# Editing a minibinder against a Bilophila phage tail assembly protein

The target was a phage tail assembly protein from Bilophila, or possibly one domain of it.

Target sequence: MEKTAKIALRYPAQLSDRTLSSITMRRPTVGDMLDYPIKNGGLDEEAALVATLTGLRPEDLRELDMEDYERLQDQLLTFRGQKRPGRDTGERAADAGGEPVPADPVAPAGCAGADA

Starting binder sequence: SYLKRLWKEIKKLLDKFLKYLKKKLKAGEKIDLQKEFYQFYWKIKYLIYENTNDPKFKKKAKKYIKERFRRFVSQ

This is the structural model for those sequences.
Amino acid sequence: MEKTAKIALRYPAQLSDRTLSSITMRRPTVGDMLDYPIKNGGLDEEAALVATLTGLRPEDLRELDMEDYERLQDQLLTFRGQKRPGRDTGERAADAGGEPVPADPVAPAGCAGADA
Amino acid sequence: SYLKRLWKEIKKLLDKFLKYLKKKLKAGEKIDLQKEFYQFYWKIKYLIYENTNDPKFKKKAKKYIKERFRRFVSQ
Repeated sequence: MEKTAKIALRYPAQLSDRTLSSITMRRPTVGDMLDYPIKNGGLDEEAALVATLTGLRPEDLRELDMEDYERLQDQLLTFRGQKRPGRDTGERAADAGGEPVPADPVAPAGCAGADA
Repeated sequence: SYLKRLWKEIKKLLDKFLKYLKKKLKAGEKIDLQKEFYQFYWKIKYLIYENTNDPKFKKKAKKYIKERFRRFVSQ
């Protein structure tokens, strides 16, 4: 379980004082989440948190390719983790290694699980 | 099942979003489709990631949402 993650940029960003080719993001603390809450899911709220976790300024993030920013967001969401523990996720565990279609999302009779 | 309900919710939200866009386009409104989609997409990713850690489900849901939007724009 790593406290930081390094994200290599597919499209290096030219900042005012340097060229950025990778970004290191640390895991958020309770304090980070209290200081930089994401109340409405807006990009500006999220960018403030991402900037803090990466040691970048929000201005610097504006220079990133959107594909690279999406990778930072995915990492942030991975660090935040699931708020409802994942019982029933992967109930077709025999196929966990592949890239299966979602077993049942097309129809209401999708994956088996508890309604909590 | 839990993942079935989550998938149904995602599809319902996406359908509602695309109907909203269609209604505005039919009314002749000039809208930035990419901006509207990114705002929607950010919110629905939070829903997905908060409710499951299943990497297969996350990957497929994100791909499905992007593909539905791409097809909507190209129609």

Nothing here was measured: the structures and the effects of the edits are all computed predictions.

## Design 1: Lys45 to Asn, Lys66 to Tyr

With asparagine in place of the binder's Lys45 and tyrosine in place of its Lys66, predicted affinity was far lower. Lys45, in the second helix, had formed salt bridges with target Glu70 and Asp74, hydrogen-bonded to Gln73 and rested against Leu77. Lys66, in the third helix, had also paired with Glu70. The variant could not be placed reliably, perhaps because two positive charges had vanished opposite an acidic patch. Both edits were dropped.

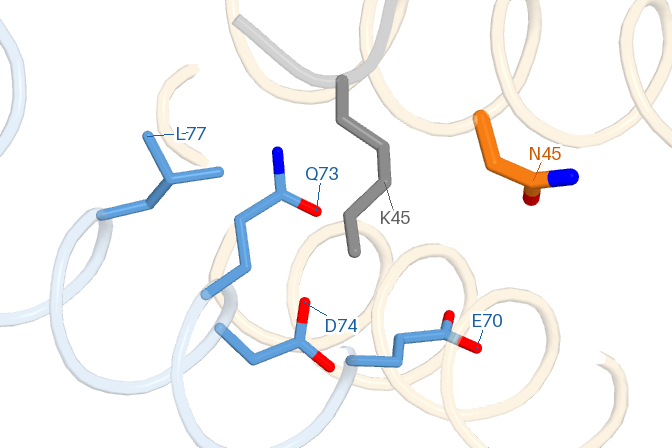
Asparagine in place of Lys45, overlaid on the earlier pose near target Glu70, Gln73, Asp74 and Leu77, with the old side chain gray, the new one orange and target residues blue. Here and below, any dashes link polar atoms that lie close in one sampled model; some don't hold up in repeat predictions, and the text doesn't count them.

## Design 2: Trp7 to Phe, Trp42 to Gln

Phenylalanine in place of Trp7, together with glutamine in place of Trp42, left predicted binding essentially unchanged. Position 7, in the first helix, had no lasting contact either way. Trp42, in the second, had lain against target Leu43, Met66 and Gln73, whereas glutamine hydrogen-bonded to Gln73 in a different pose. A large ring therefore seemed dispensable here. The starting binder remained the parent sequence.

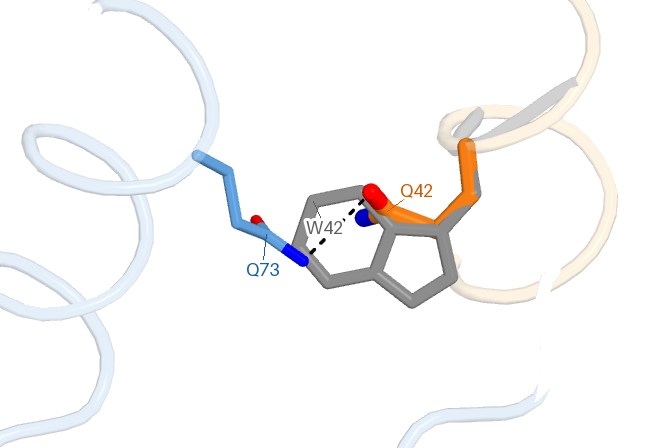
Glutamine in place of Trp42 beside target Gln73, with the old binder overlaid on the new pose.

## Design 3: Glu50 to Leu

Leucine in place of Glu50 was expected to reduce affinity sharply. This second-helix glutamate had made a salt bridge with target Arg80, and its backbone had hydrogen-bonded to those of Lys83 and Arg84. No dependable pose emerged with leucine. A hydrophobic side chain probably suited this basic stretch poorly, and the edit was discarded.

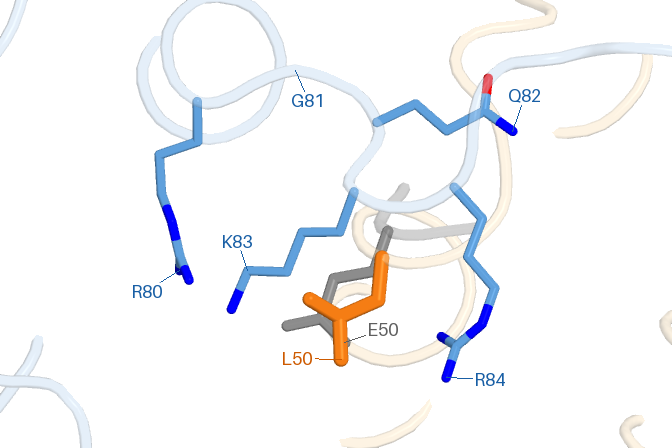
Leucine in place of Glu50, overlaid on the earlier pose near target Arg80, Lys83 and Arg84.

## Design 4: Tyr49 to Phe

Predicted binding was greatly reduced by phenylalanine in place of Tyr49. The tyrosine had leaned on target Leu77 from the second helix, and the variant's position on the target was uncertain. Only a hydroxyl had been removed, and it had no steady hydrogen bond to the target, so the contacts did not explain the loss. Tyr49 stayed.

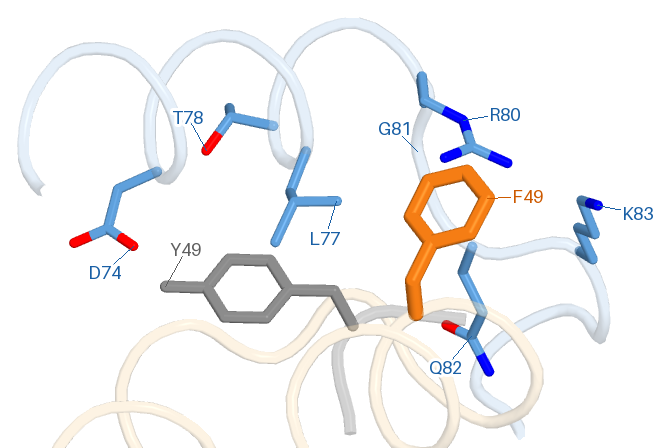
Phenylalanine in place of Tyr49, overlaid on the earlier pose near target Asp74, Leu77 and Thr78.

## Design 5: Lys66 to Leu

Leucine in place of Lys66 was far inferior by the score. Leucine could not reproduce the salt bridge to target Glu70, and no reliable complex was predicted. Both uncharged replacements at position 66 had now fared badly, suggesting that the charge mattered, and that its loss alone might account for design 1. The lysine was retained.

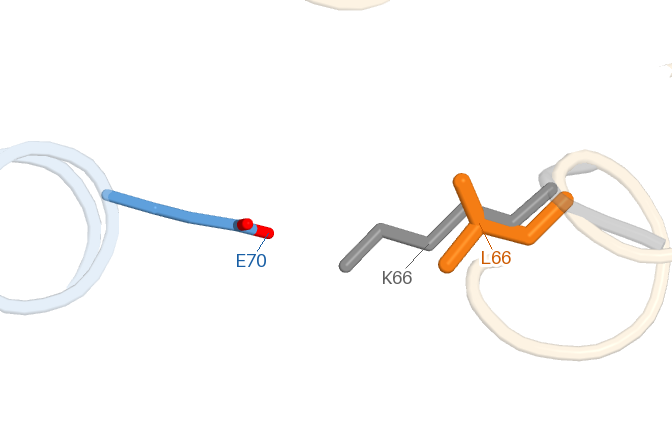
Leucine in place of Lys66, overlaid on the earlier pose beside target Glu70.

## Design 6: Asn51 to Ser

With serine in place of Asn51, predicted affinity was much higher. At the end of the second helix, serine preserved the backbone hydrogen bond to target Gln82 and added both a hydrogen bond and close contact with Arg84. The pose shifted, and binder Trp42 gained a hydrogen bond to target Glu46. The smaller polar side chain may have let the helix settle against the target's loop. This became the parent sequence.

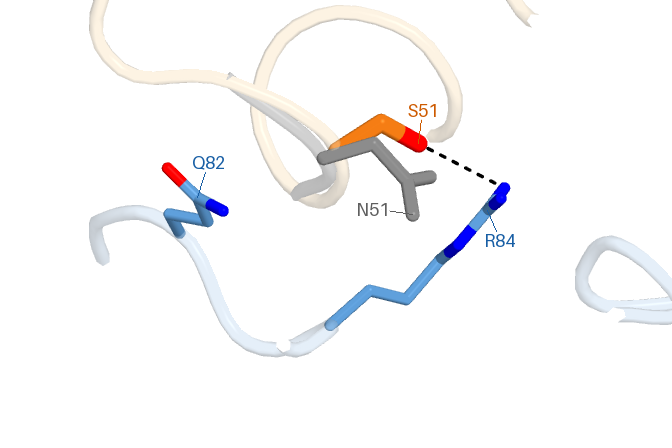
Serine in place of Asn51 near target Gln82 and Arg84, with the old binder overlaid on the new pose.

## Design 7: Asn53 to Asp

Aspartate in place of Asn53 lowered predicted affinity. From the loop after the second helix, asparagine had nestled against target Gln82 and hydrogen-bonded to it, including to its backbone. Aspartate only grazed Gly81, in a different pose. Unlike an amide, a carboxylate cannot donate a hydrogen bond, which may explain the loss. The edit was not kept.

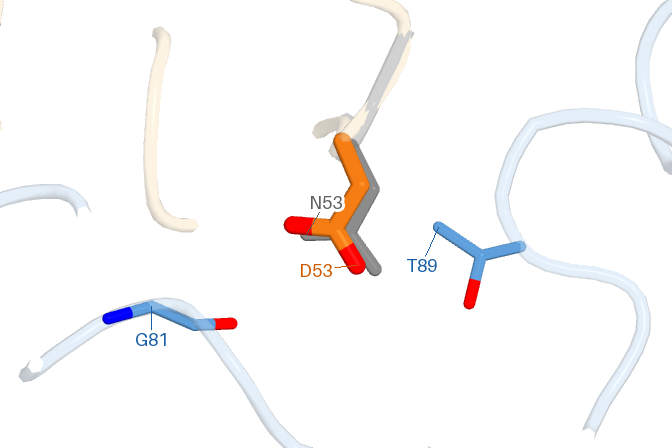
Aspartate in place of Asn53 near target Gly81 and Thr89, with the old binder overlaid on the new pose.

## Design 8: Tyr20 to Phe, Ile44 to Ala

Phenylalanine in place of Tyr20 and alanine in place of Ile44 were together expected to reduce affinity. Neither position, in the first and second helices respectively, touched the target consistently before or after. The pose shifted, however, and binder Trp42 traded target Leu43 and Tyr69 for Ile38 and Gly41. Any effect was presumably indirect, and the parent sequence stood.

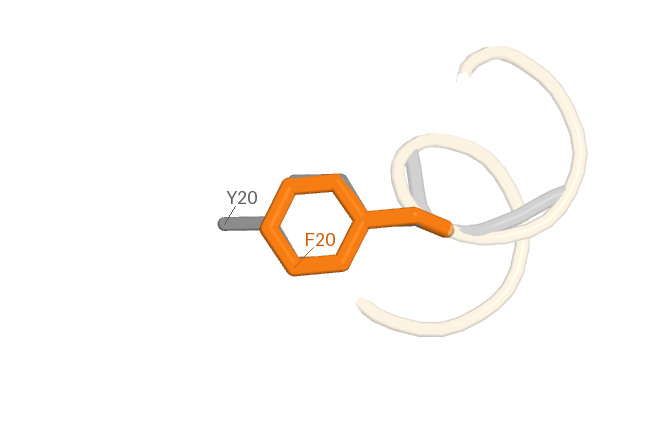
Phenylalanine in place of Tyr20, with the old binder overlaid on the new pose and no target residue close enough to draw.

## Design 9: Phe17 to Trp

Predicted binding was about the same with tryptophan in place of Phe17. Neither ring made steady contact from the first helix. A shift in pose separated binder Leu3 from target Asp88 at no apparent cost. The edit was not carried forward.

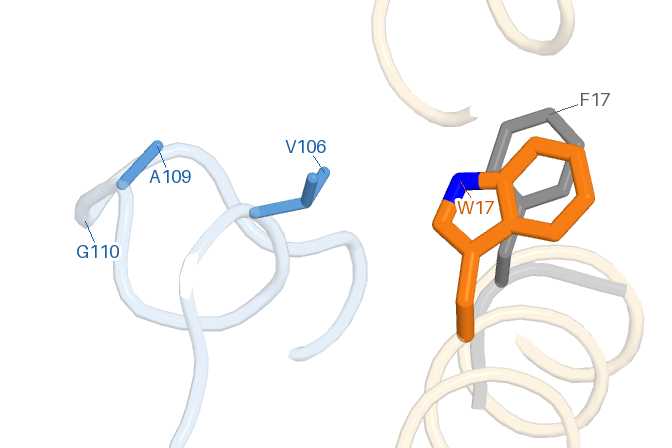
Tryptophan in place of Phe17 near target Val106, Ala109 and Gly110.

## Design 10: Tyr46 to Thr, Glu50 to Gly

Threonine in place of Tyr46, combined with glycine in place of Glu50, was inferior by the score. Tyr46 had reached from the second helix to target Ile38, Leu77 and Arg80 and hydrogen-bonded to Glu46, while threonine merely brushed Leu77. Glycine kept the backbone bond to Lys83 but lost the one to Arg84, along with the Arg80 salt bridge. Either truncation could have been responsible, and both were dropped.

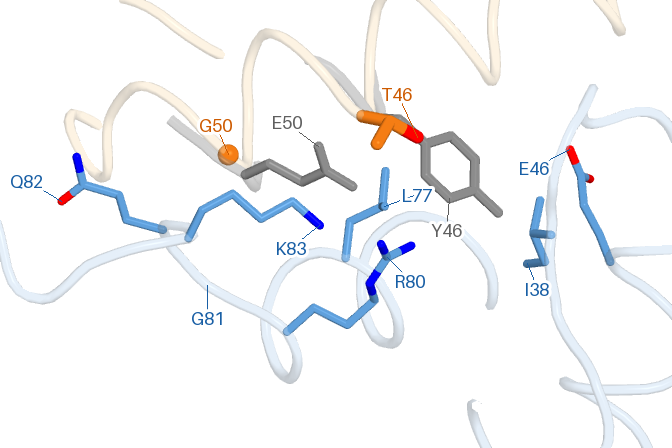
Threonine in place of Tyr46 and glycine in place of Glu50 near target Ile38, Glu46, Leu77, Arg80 and Lys83.

## Design 11: Tyr38 to Met

Predicted affinity was far lower with methionine in place of Tyr38. In the second helix, tyrosine had rested on target Met66, and methionine reached both Met66 and Leu43. But the pose moved, and binder Trp42 lost its hydrogen bond to target Glu46 and its contact with Tyr69. The rigid ring may have helped seat the helix, though the contacts hardly explained so large a drop. Tyr38 stayed.

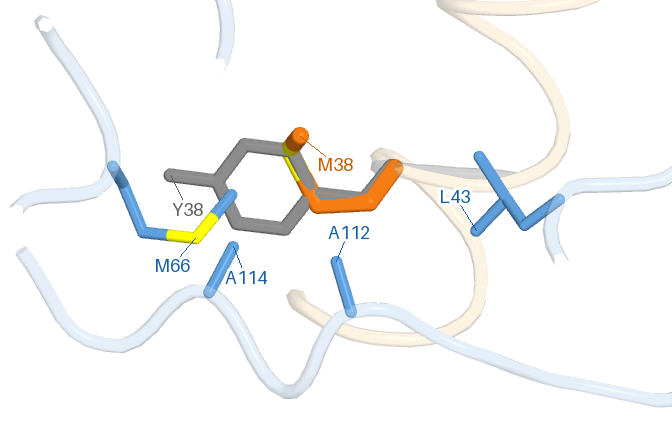
Methionine in place of Tyr38 near target Leu43 and Met66, with the old binder overlaid on the new pose.

## Design 12: Tyr20 to Phe

On its own, phenylalanine in place of Tyr20 left predicted binding virtually unchanged. The position again had no persistent contact. This pointed to Ala44, or the combination, as the problem in design 8, possibly because Ile44 supported the binder's own fold. The parent sequence did not change.

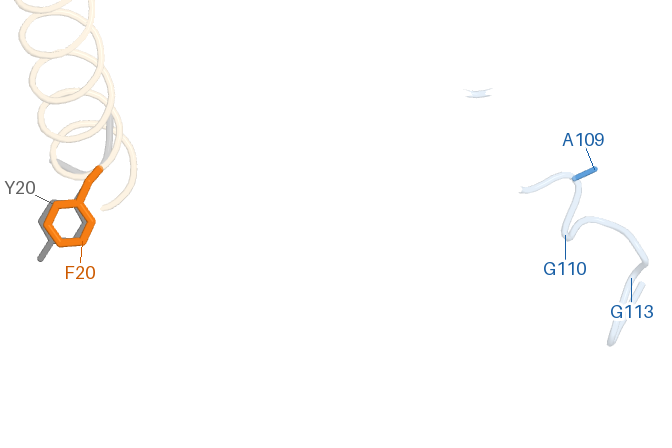
Phenylalanine in place of Tyr20 near target Ala109, Gly110 and Gly113.

## Design 13: Ser1 to Arg

Arginine in place of Ser1 greatly reduced predicted binding. The N-terminal serine had made no steady contact, and arginine only skimmed target Gly90. As the pose shifted, binder Leu3 left target Asp88 and binder Tyr46 left target Ile38. The first of these losses had been harmless in design 9, and the size of the effect remained unexplained. Serine was retained.

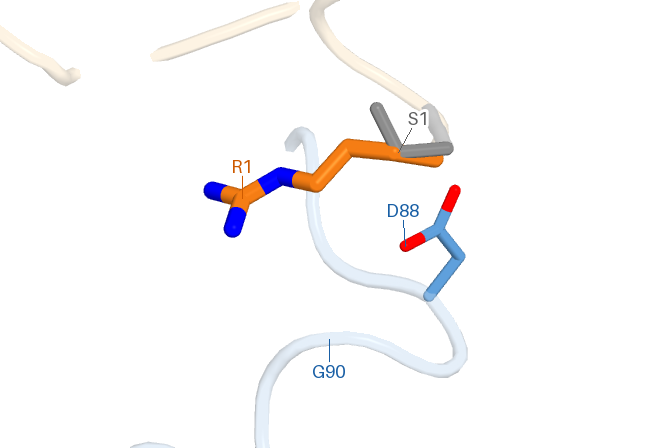
Arginine in place of Ser1 near target Asp88 and Gly90, with the old binder overlaid on the new pose.

## Design 14: Trp42 to Arg, Ser51 to Asn

Arginine in place of Trp42, with asparagine in place of Ser51, was expected to enhance affinity. Tryptophan had touched target Leu43, Tyr69 and Gln73 and hydrogen-bonded to Glu46. Arginine gave up Tyr69 but still lay along Leu43 and Gln73, formed a salt bridge with Glu46 and hydrogen-bonded to the Gly41 backbone. Asn51 kept the backbone bond to target Gln82 but lost Arg84, and binder Lys45 lost its salt bridge to target Glu70.

Because position 51 had reverted, this design differed from the starting binder only by Arg42, and it was far superior to that binder by the score. Arginine's long chain and charged tip seemed well matched to a site offering both a leucine and a glutamate. This became the parent sequence.

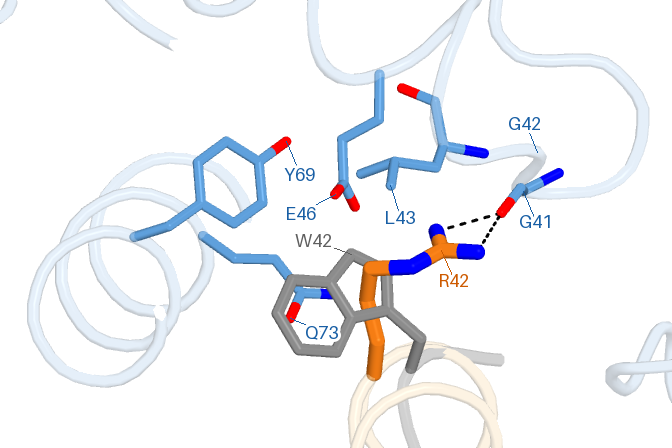
Arginine in place of Trp42 among target Gly41, Leu43, Glu46, Tyr69 and Gln73.

## Design 15: Gln39 to Phe

Phenylalanine in place of Gln39 made no real difference to predicted affinity. The second-helix glutamine had lacked a steady partner, and the ring made only glancing contact with target Leu43. Binder Glu50 gained a salt bridge to target Lys83 without evident benefit. The edit was set aside.

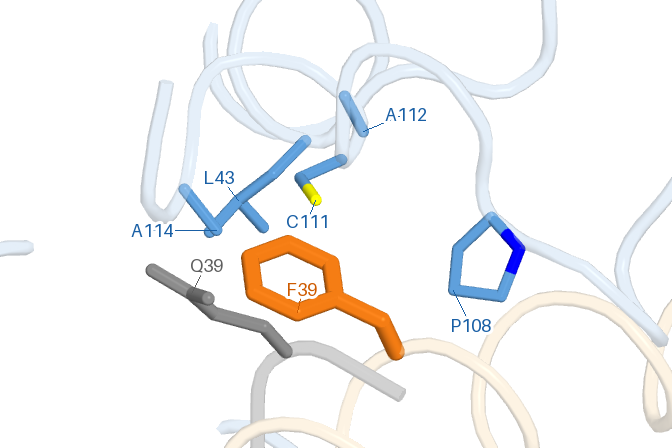
Phenylalanine in place of Gln39 near target Leu43, Pro108 and Ala112.

## Design 16: Arg42 to Phe

With phenylalanine in place of Arg42, predicted binding was reduced. The ring fitted against target Leu43, Met66, Tyr69, Glu70 and Gln73, but the Glu46 salt bridge and the Gly41 hydrogen bond disappeared. Broader packing apparently could not make up for those polar interactions. Arg42 stayed.

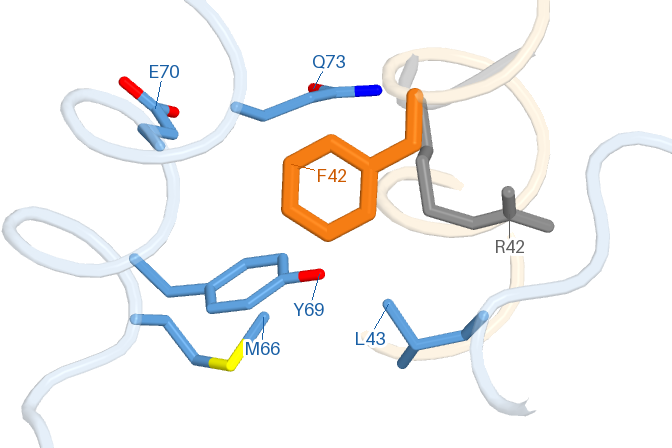
Phenylalanine in place of Arg42 near target Leu43, Met66, Tyr69, Glu70 and Gln73, with the old binder overlaid on the new pose.

## Design 17: Lys45 to Glu, Glu50 to His

Glutamate in place of Lys45 and histidine in place of Glu50 gave a much lower predicted affinity. Lys45 had paired with target Asp74 and hydrogen-bonded to Gln73 and the Glu70 backbone, while Glu50 had paired with Arg80. The variant found no trustworthy pose. An acid facing acids and the loss of Arg80's partner were both plausible causes, but they could not be separated. Neither edit was kept.

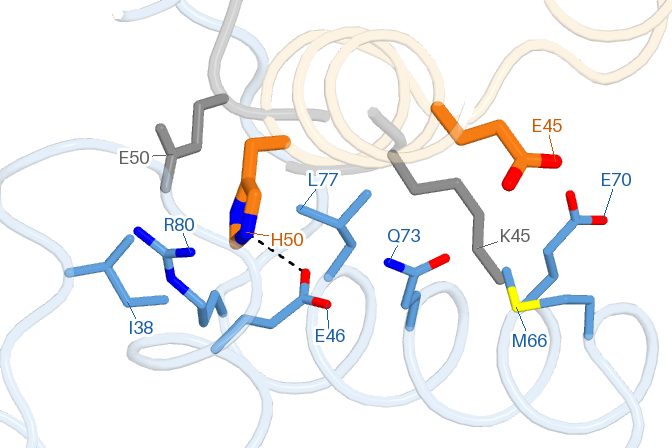
Glutamate in place of Lys45 and histidine in place of Glu50 near target Glu70, Gln73, Leu77 and Arg80.

## Design 18: Gln39 to Tyr

Tyrosine in place of Gln39 was roughly level with the parent sequence by the score. Where glutamine had no lasting contact, tyrosine met target Pro108, Ala109 and Ala112, and binder Tyr20 and Phe40 also reached this C-terminal stretch. Rich in alanine, proline and glycine, it may have been too mobile to reward added contact. The edit was not adopted.

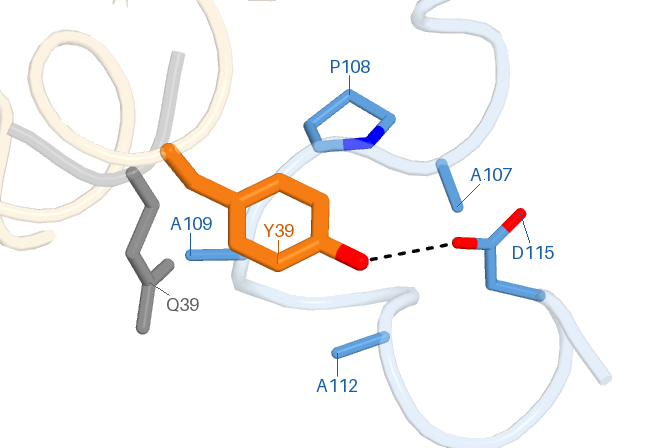
Tyrosine in place of Gln39 near target Pro108, Ala109 and Ala112.

## The final sequence and what the target favored

Design 14 was the best overall, with a confidently modelled interface and a far higher predicted affinity than the starting binder. Its only net edit was arginine in place of Trp42.

Final binder sequence: SYLKRLWKEIKKLLDKFLKYLKKKLKAGEKIDLQKEFYQFYRKIKYLIYENTNDPKFKKKAKKYIKERFRRFVSQ

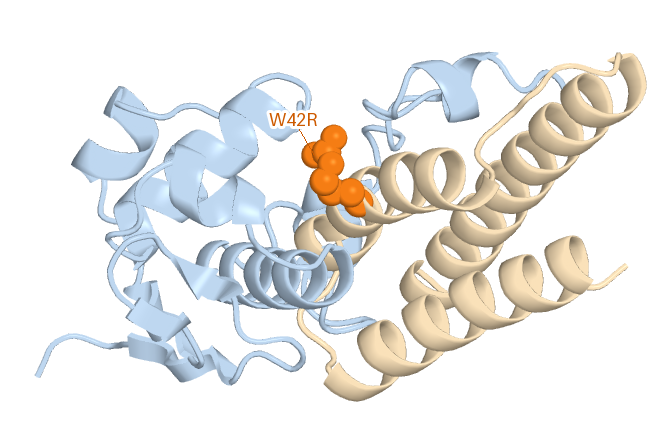
The whole final complex, with the target pale blue, the binder pale orange and the side chain that differs from the start as orange spheres.

The predictions favored an interface carried by the binder's second helix, with charges complementing the target's. Position 42 did best with arginine reaching target Glu46. Lysines at 45 and 66 faced target Asp74 and Glu70, and glutamate at 50 faced Arg80. Tyrosines at 38, 46 and 49 covered target Met66, Ile38 and Leu77. The evidence for Lys45 and Tyr46 came only from paired edits.

Beside target Gln82, the predictions favored neutral polar side chains, with asparagine at 53 and asparagine or serine at 51. Serine was much the better alongside Trp42, but was never tried with Arg42.

The edits to avoid, by these predictions, were removing or reversing the paired charges, replacing the interface tyrosines even conservatively, introducing aspartate at 53 or arginine at 1, and probably shrinking Ile44. New aromatic side chains at 17, 20 and 39 were tolerated but brought no predicted gain.